# Minibinder variants against an Elusimicrobiota NAD kinase

The binder covered one exposed helix of an NAD kinase from unclassified Elusimicrobiota, together with the edge of the neighbouring strands and loops. This surface had small and hydrophobic side chains at its centre and charged ones around its rim.

Target sequence: MANSSASRTTRRAFGSAFIFRNESKPDSERTLALILSLLKTRGVRTWVEEGRGAGDALRRAEVSIALGGDGTMLRVAREVAPRGIPLLGVNIGNLGFLAGTEASEIRRRLDAALAGRFVVEERWMLSTEIYRGGRRAFGPELALNECVIRCGDQARAITLSTRSGERFVADYFGDGLIVATPTGSTAYSLAASGPIVDPSLDVTLVAPICPHTLTQRPLILPAHLPLTIRLGRRRADEMPRVLVSLDGQTSRELKLGDEVRVRRAETPLRLLVPPGRSFFEVLRRKLKWGQ

Starting binder sequence: MSRVEQAKVIYRKSMAMYRQLRALIGDPDDDLLRAVERYLQRMKDKIESGEVTARELREFREMLEMIREVLEIVRAAQ

This is the structural model for those sequences.
Amino acid sequence: MANSSASRTTRRAFGSAFIFRNESKPDSERTLALILSLLKTRGVRTWVEEGRGAGDALRRAEVSIALGGDGTMLRVAREVAPRGIPLLGVNIGNLGFLAGTEASEIRRRLDAALAGRFVVEERWMLSTEIYRGGRRAFGPELALNECVIRCGDQARAITLSTRSGERFVADYFGDGLIVATPTGSTAYSLAASGPIVDPSLDVTLVAPICPHTLTQRPLILPAHLPLTIRLGRRRADEMPRVLVSLDGQTSRELKLGDEVRVRRAETPLRLLVPPGRSFFEVLRRKLKWGQ
Amino acid sequence: MSRVEQAKVIYRKSMAMYRQLRALIGDPDDDLLRAVERYLQRMKDKIESGEVTARELREFREMLEMIREVLEIVRAAQ
Repeated sequence: MANSSASRTTRRAFGSAFIFRNESKPDSERTLALILSLLKTRGVRTWVEEGRGAGDALRRAEVSIALGGDGTMLRVAREVAPRGIPLLGVNIGNLGFLAGTEASEIRRRLDAALAGRFVVEERWMLSTEIYRGGRRAFGPELALNECVIRCGDQARAITLSTRSGERFVADYFGDGLIVATPTGSTAYSLAASGPIVDPSLDVTLVAPICPHTLTQRPLILPAHLPLTIRLGRRRADEMPRVLVSLDGQTSRELKLGDEVRVRRAETPLRLLVPPGRSFFEVLRRKLKWGQ
Repeated sequence: MSRVEQAKVIYRKSMAMYRQLRALIGDPDDDLLRAVERYLQRMKDKIESGEVTARELREFREMLEMIREVLEIVRAAQ
């Protein structure tokens, strides 16, 4: 099979790309056509996501491009991060924290990227497993933003016995618990009064959801220490329905006594962003801090 | 000339260039051809609605220029 990088004599930083898109975004067709035309005129081999069939084409791509908002980026991150394929996000629609390029700038940004003018930002991901009776019942599965354990029964609370490494943290009694990455600090964790965390920091956020004691504030813990969270309750009568949700996109039901084990994934997401991109500029605009 | 009338002119020019591009590429399932087709259909739908915003008209002009550039490069590669 011919080497896909055979055209690097033209000094391109990559010779092939796989393009993910969210078909439900009405503005995506113009942007897709523009990207494909720009890449074709630069001799870059391209593939476009068709339904769920990334297959062999993704394995051959040197770069991935995702068209959409942060929800699309979360879905795509789980596909590309395990394969070590860097991701260039193109924002379609509302401003997001993960898409580094606005659609109006795509010509300039792609030309710059092909010339090697980009920064690789690594965003570590959560790896979540569920253990039941000493055996793995689910996972490992990846999340870029957060792993949420939550009950839906508003008349009943759950107990989440939490350890960081081998140290006991707390029994969280309430509606649930959020385990978030720094990338996820601006997502669900923020609504639970968690701090905004610079994505360059190597920490894990643990934020209770509606805790029955107001003194259980969100915690920041070392990312290298795995978290173990065991589902329990105070009474042995009735167990409410409890779900583990990953990035708000996939979920699995927990049973009494299950352990959710959350650790830093082996492979981070590698984002290609413009040089000089400011996390704080995006933050100010997204949260409307005056300017 | 109204924005709808300007859009009709842009649409016809874009279709003419698209047909040339289609003939040169040859593969009806080519991802670029399909993306251009879908956008041209959206342009047609907006024209038929009778309402084209100034922003939409600018986007239509940008697409026309992009198609022209691609067609020139594909021809040069023949």

The 78-residue binder met the target mainly through its second and third helices. Each step made one or more substitutions in the parent, meaning the best design up to that point. All structures and outcomes described here were computed predictions, plausible but untested by experiment.

Step 1. The predicted consequence of Leu32Ser with Arg42Asn was weakened binding. In the parent's second helix, Leu32 had rested against target Ala33, Leu36, Ser37 and Lys40, while Arg42 had hydrogen-bonded to the backbone of target Pro26. The variant could not be placed reliably on the target. Serine probably left a hydrophobic patch uncovered, and asparagine may have been too short to reach the loop, but their effects could not be separated. The parent was kept.

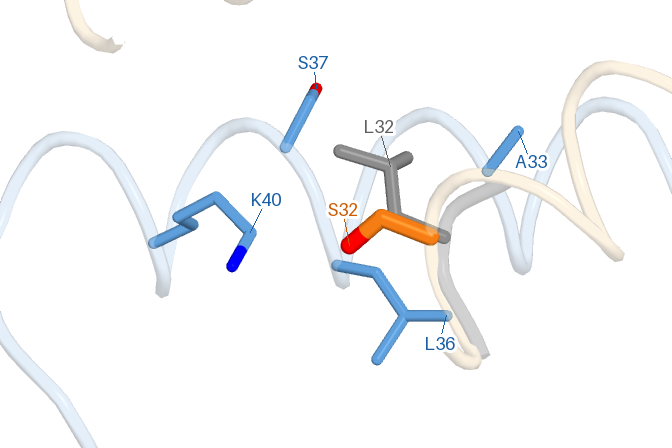
Leu32Ser, laid onto the parent's pose, with the old side chain in gray, the new one in orange, and target Ala33, Leu36, Ser37 and Lys40 in blue. In every panel, a dashed line is a polar contact in that particular model; only those that persist from model to model count as bonds in the text.

Step 2. In the Val36Ala variant, predicted recognition of the target was poorer than in the parent. Binder Val36, in the second helix, had only grazed target Ala33, yet the variant had no dependable bound arrangement. So slight a contact did not explain the loss, though valine may have supported the binder's own packing. Val36 stayed.

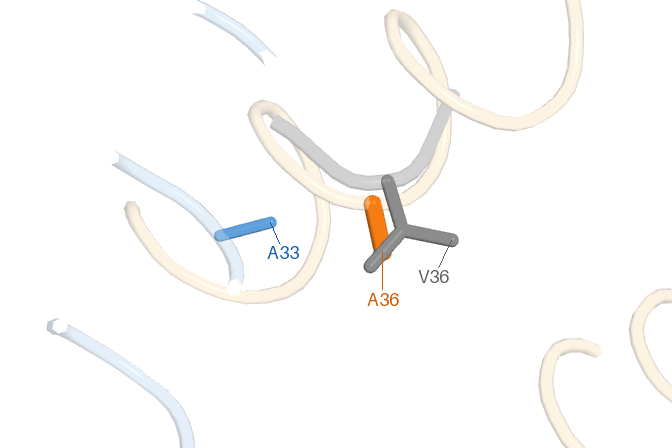
Val36Ala beside target Ala33.

Step 3. Ala35Arg with Arg38Lys amounted to a roughly neutral change for modelled binding. Binder Ala35 had sat against target Leu32 and Ala33. Arginine instead lay along target Leu32 and Leu36 and formed a salt bridge with Glu29, close to the like charge of Arg21. Binder Arg38 had touched target Glu29 and also lain near Arg21, whereas lysine made no lasting contact. The binder shifted, and its Asp31 left target Val48. Gains and losses apparently cancelled, and the parent was retained.

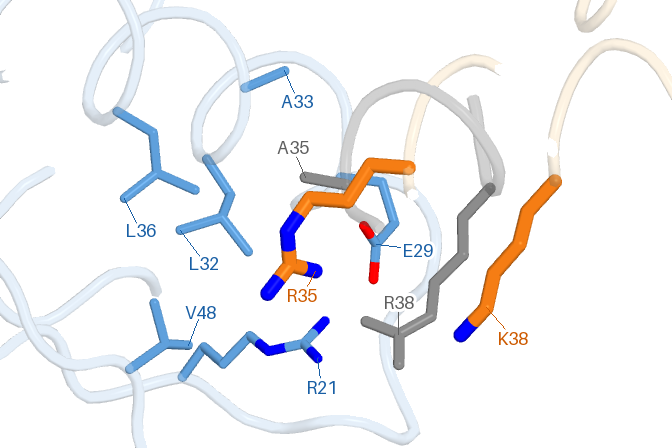
Ala35Arg and Arg38Lys with target Arg21, Glu29, Leu32, Ala33, Leu36 and Val48.

Step 4. The predicted change in binding for Val74Glu was a large increase. Valine, near the end of the binder's third helix, had scarcely reached target Lys40. Glutamate lay against that lysine and formed a salt bridge with it, probably securing this end of the interface. Binder Met63, Met66 and Val70 also gained contacts with target Leu34, Leu38 and Lys40, respectively. This variant became the parent.

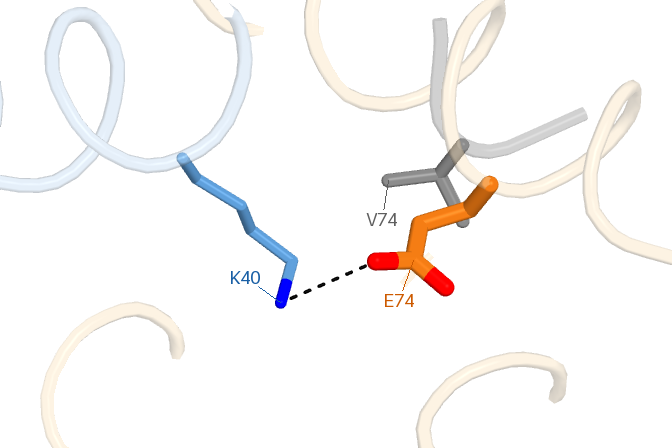
Val74Glu beside target Lys40.

Step 5. The computed consequence of Tyr39Phe, Met63Asp and Glu69Arg was greatly weakened binding. Phenylalanine kept the tyrosine's contact with target Arg30 and added Glu29. In the third helix, Asp63 exchanged methionine's packing against target Arg30, Ala33 and Leu34 for a salt bridge to Arg30. Binder Arg69 touched target Leu34 but lost the glutamate's salt bridge to Arg107. That charge reversal was a plausible cause, although it was not tested alone. None of the three was carried forward from this step.

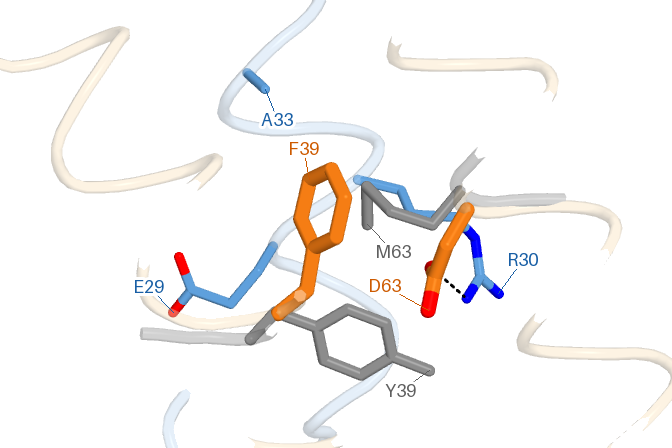
Met63Asp and Tyr39Phe, with the old binder laid onto the new pose, near target Glu29, Arg30 and Ala33.

Step 6. In the variant carrying Ala35Arg and Arg42Trp, predicted recognition was far poorer than in the parent. Binder Ala35 had fitted against target Leu32 and Ala33, and binder Arg42 against target Pro26. No credible pose emerged with both enlarged. Arg35 had been tolerated in step 3, so the bulky tryptophan or the combination may have been responsible, although the parent also differed. Both substitutions were dropped.

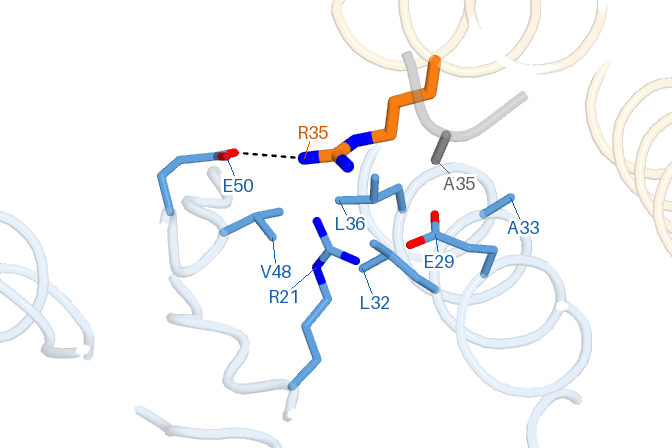
Ala35Arg among target Arg21, Glu29, Leu32, Ala33, Leu36, Val48 and Glu50.

Step 7. Glu62Ala was a severe downgrade to predicted binding. Glu62, in the binder's third helix, had formed a salt bridge with target Arg30, and without it the binder's placement became uncertain. This single substitution suggested that the parent depended heavily on a negative charge beside that arginine. Glu62 was retained.

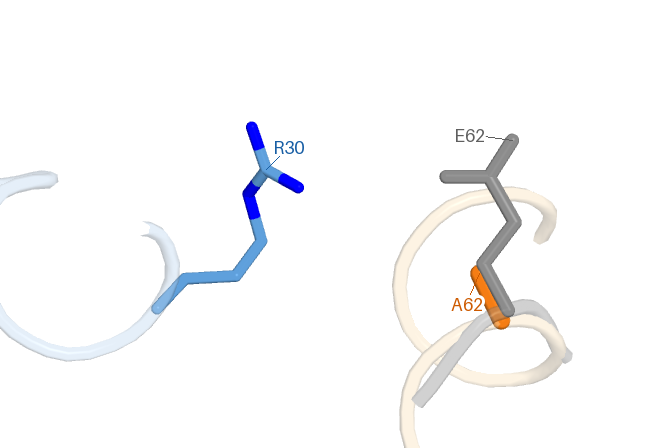
Glu62Ala beside target Arg30.

Step 8. For Tyr39Met, the modelled change in binding was a large decrease. Tyr39, in the binder's second helix, had leaned on target Arg30, and the methionine variant gave no trustworthy pose. The ring may have steadied the arginine in this particular parent, but the contacts did not establish why methionine could not do so. The parent stood.

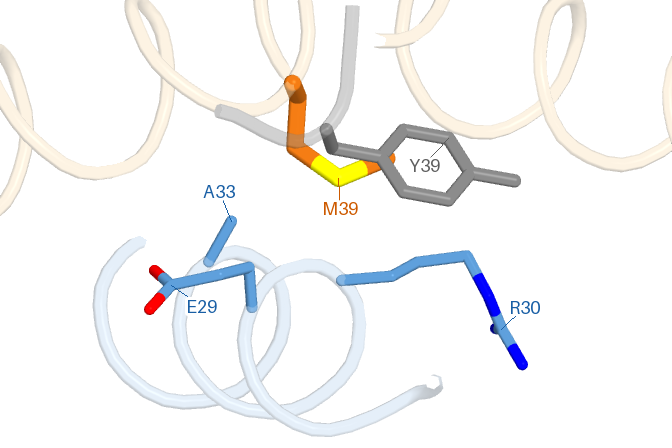
Tyr39Met with target Glu29, Arg30 and Ala33.

Step 9. The expected consequence of Ala35Ser was weakened binding. Serine preserved alanine's contacts with target Leu32 and Ala33 and added a hydrogen bond to the Ala33 backbone, while binder Arg42 gained contact with target Glu29. The contacts alone therefore did not account for the result. Removing water from a hydroxyl in this nonpolar spot may have cost more than the new bond returned. Ala35 stayed.

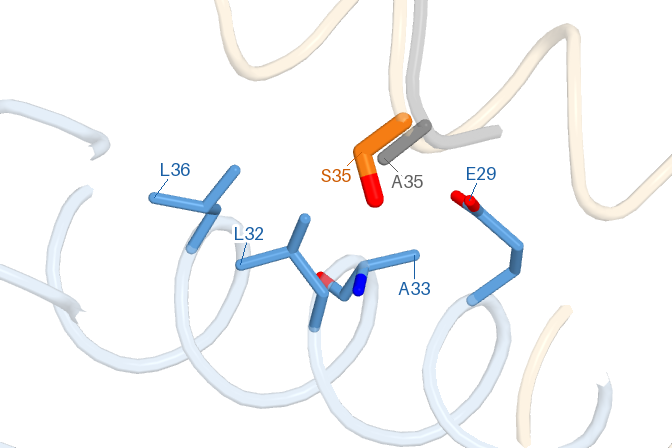
Ala35Ser with target Glu29, Leu32, Ala33 and Leu36.

Step 10. With Arg42Ile and Met63Asp, predicted recognition improved over the parent. Isoleucine kept the contact with target Pro26 and added Glu29. Aspartate again traded methionine's packing for a salt bridge to target Arg30. Elsewhere, binder Asp31 gained a hydrogen bond to the backbone of target Val48, and binder Arg38 lost a salt bridge to target Glu29. Fuller charge pairing around Arg30 may have helped, as may the isoleucine's packing. Both substitutions joined Glu74 in the new parent.

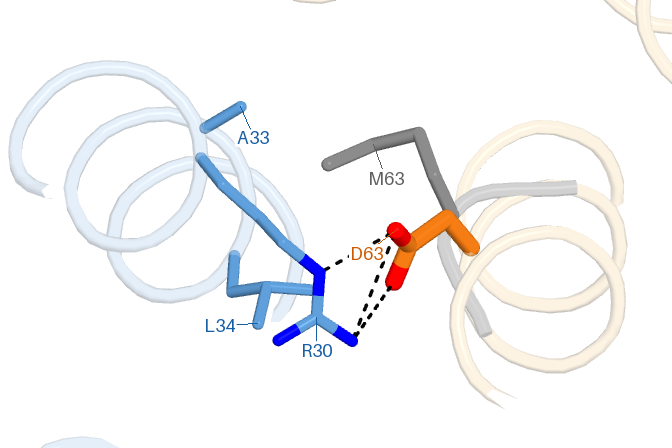
Met63Asp with target Arg30, Ala33 and Leu34.

Step 11. Taken together, Asp31Leu, Tyr39Met and Glu62Ala were a downgrade to computed binding. Leu31, at the start of the binder's second helix, touched target Leu36, Trp47 and Val48 but gave up the hydrogen bond to the Val48 backbone. Methionine reached target Glu29 as well as Arg30, and alanine still touched Arg30 but lost the salt bridge. Unlike in steps 7 and 8, the binder held a defined pose, perhaps because its Asp63 now paired with that arginine. The set was not adopted.

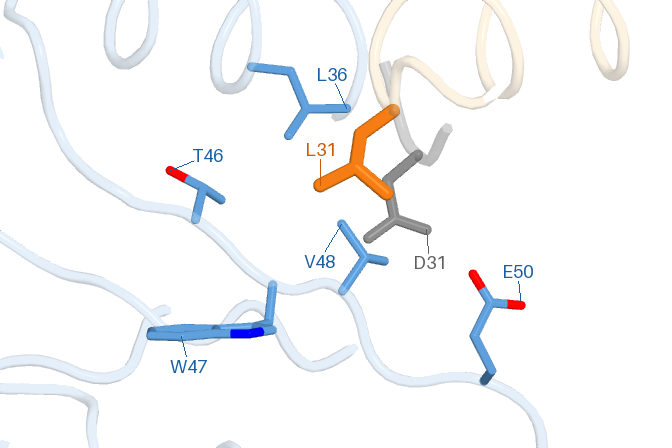
Asp31Leu with target Leu36, Thr46, Trp47, Val48 and Glu50.

Step 12. The predicted change in binding for Leu32Val, Arg38His and Val70Ser was a steep decrease. Binder Leu32 and Val70 had both covered target Ser37 and Lys40, with the leucine also reaching Leu36, and binder Arg38 had lain against target Glu29. The variant's position could not be resolved. Shortening side chains on both helices probably stripped packing from the interface, though no one substitution could be blamed. The parent was unchanged.

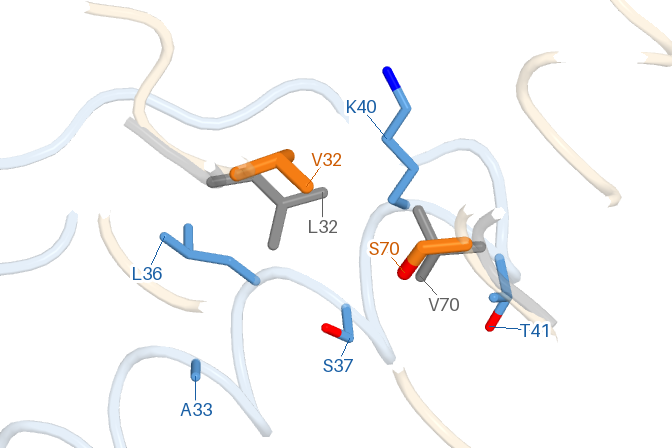
Leu32Val and Val70Ser, laid onto the parent's pose, with target Ala33, Leu36, Ser37, Lys40 and Thr41.

Step 13. The modelled consequence of Tyr39Met, Ile42Arg and Glu74Val was strengthened binding. Methionine spanned target Glu29 and Arg30, where tyrosine had met only Arg30. The restored Arg42 merely brushed target Pro26, and the restored Val74 gave up the salt bridge to target Lys40. However, Asp30 in the binder's loop now paired with that lysine, and binder Arg38 paired again with target Glu29, which may have compensated. The contrast with step 8 suggested that Met39 depended on its surroundings, possibly on Asp63. This variant became the parent.

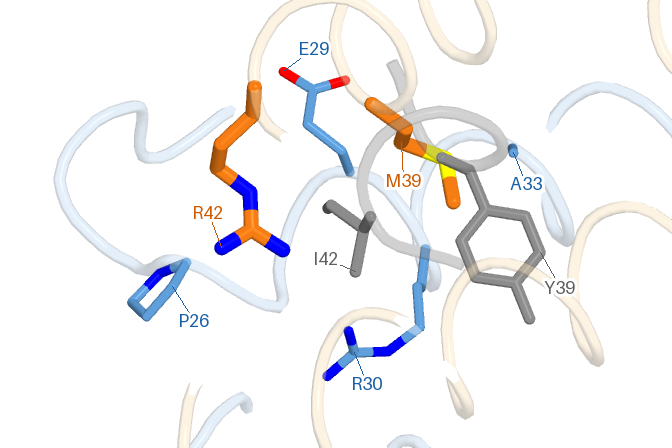
Tyr39Met and Ile42Arg with target Pro26, Glu29, Arg30 and Ala33.

Step 14. In the variant with Glu59Asp and Ile73Tyr, expected recognition was far poorer than in the parent. Binder position 59 kept its backbone hydrogen bond to target Arg30. Further along the third helix, Ile73 had nestled among target Ser37, Leu38, Thr41 and Arg107. Tyrosine gained target Leu34 and a hydrogen bond to Arg107 but left Ser37 and Thr41, and binder Ala35 lost touch with target Ala33. The ring may have fitted poorly, although a cost from Asp59 could not be excluded. Neither was kept.

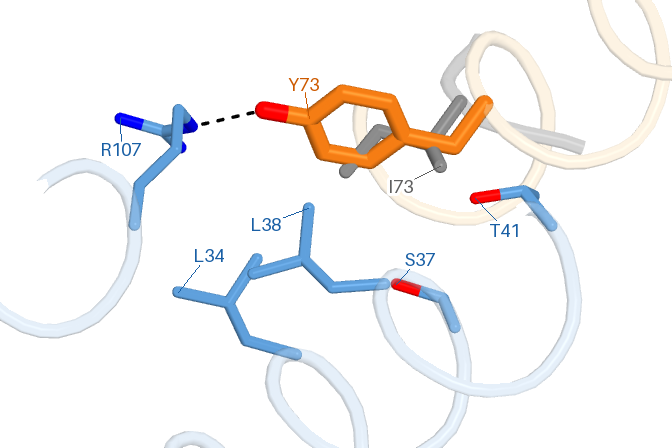
Ile73Tyr with target Leu34, Ser37, Leu38, Thr41 and Arg107.

Step 15. Asp63Gln with Val74Ile was a downgrade to predicted binding. Glutamine still touched target Arg30 but lacked the salt bridge, and the backbone of binder Glu59 lost its hydrogen bond to the same arginine. Isoleucine settled against target Ser37, which valine had only skimmed. The lost charge pairing seemed the likelier cause, though it was not isolated. The parent was retained.

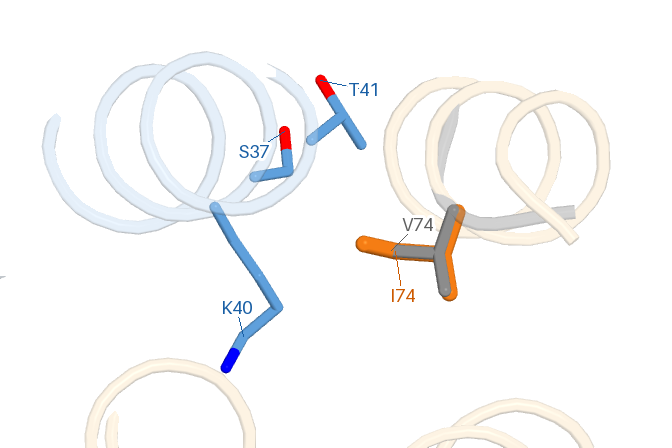
Val74Ile with target Ser37, Lys40 and Thr41.

The best design overall came from step 13. It differed from the start only by Tyr39Met and Met63Asp, had a confidently modelled interface, and was predicted to bind far better.

Final binder sequence: MSRVEQAKVIYRKSMAMYRQLRALIGDPDDDLLRAVERMLQRMKDKIESGEVTARELREFREDLEMIREVLEIVRAAQ

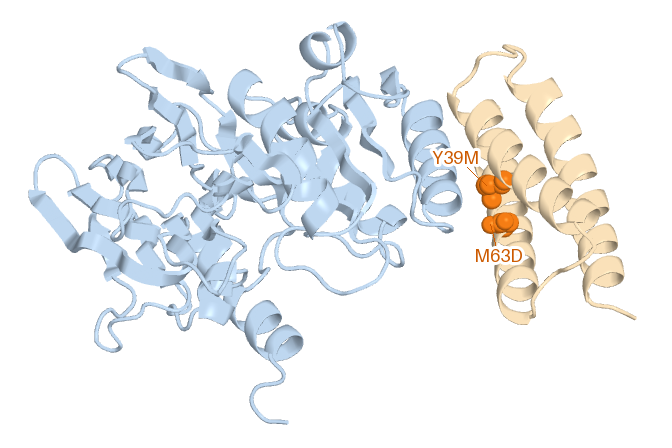
The final complex, with the target in pale blue, the binder in pale orange, and the Tyr39Met and Met63Asp side chains as orange spheres.

The predictions favored acidic binder residues facing the target's basic rim: Glu62 and Asp63 at Arg30, Glu69 at Arg107, and Asp30 or Glu74 at Lys40. Binder Arg38 supplied the opposite charge for target Glu29. Between these pairs, they favored nonpolar side chains of modest size along the target helix, namely binder Leu32, Ala35, Met66, Val70 and Ile73, with Val36 alongside. Methionine suited binder position 39 in the final, Asp63-containing design but was strongly disfavored when introduced alone into an earlier parent.

The predictions went against removing negative charge near target Arg30, placing serine at binder position 35, or trimming binder Val36. Evidence from combined substitutions also cautioned against shrinking binder Leu32 or Val70, reversing the charge at position 69, and putting large aromatic rings at positions 42 or 73.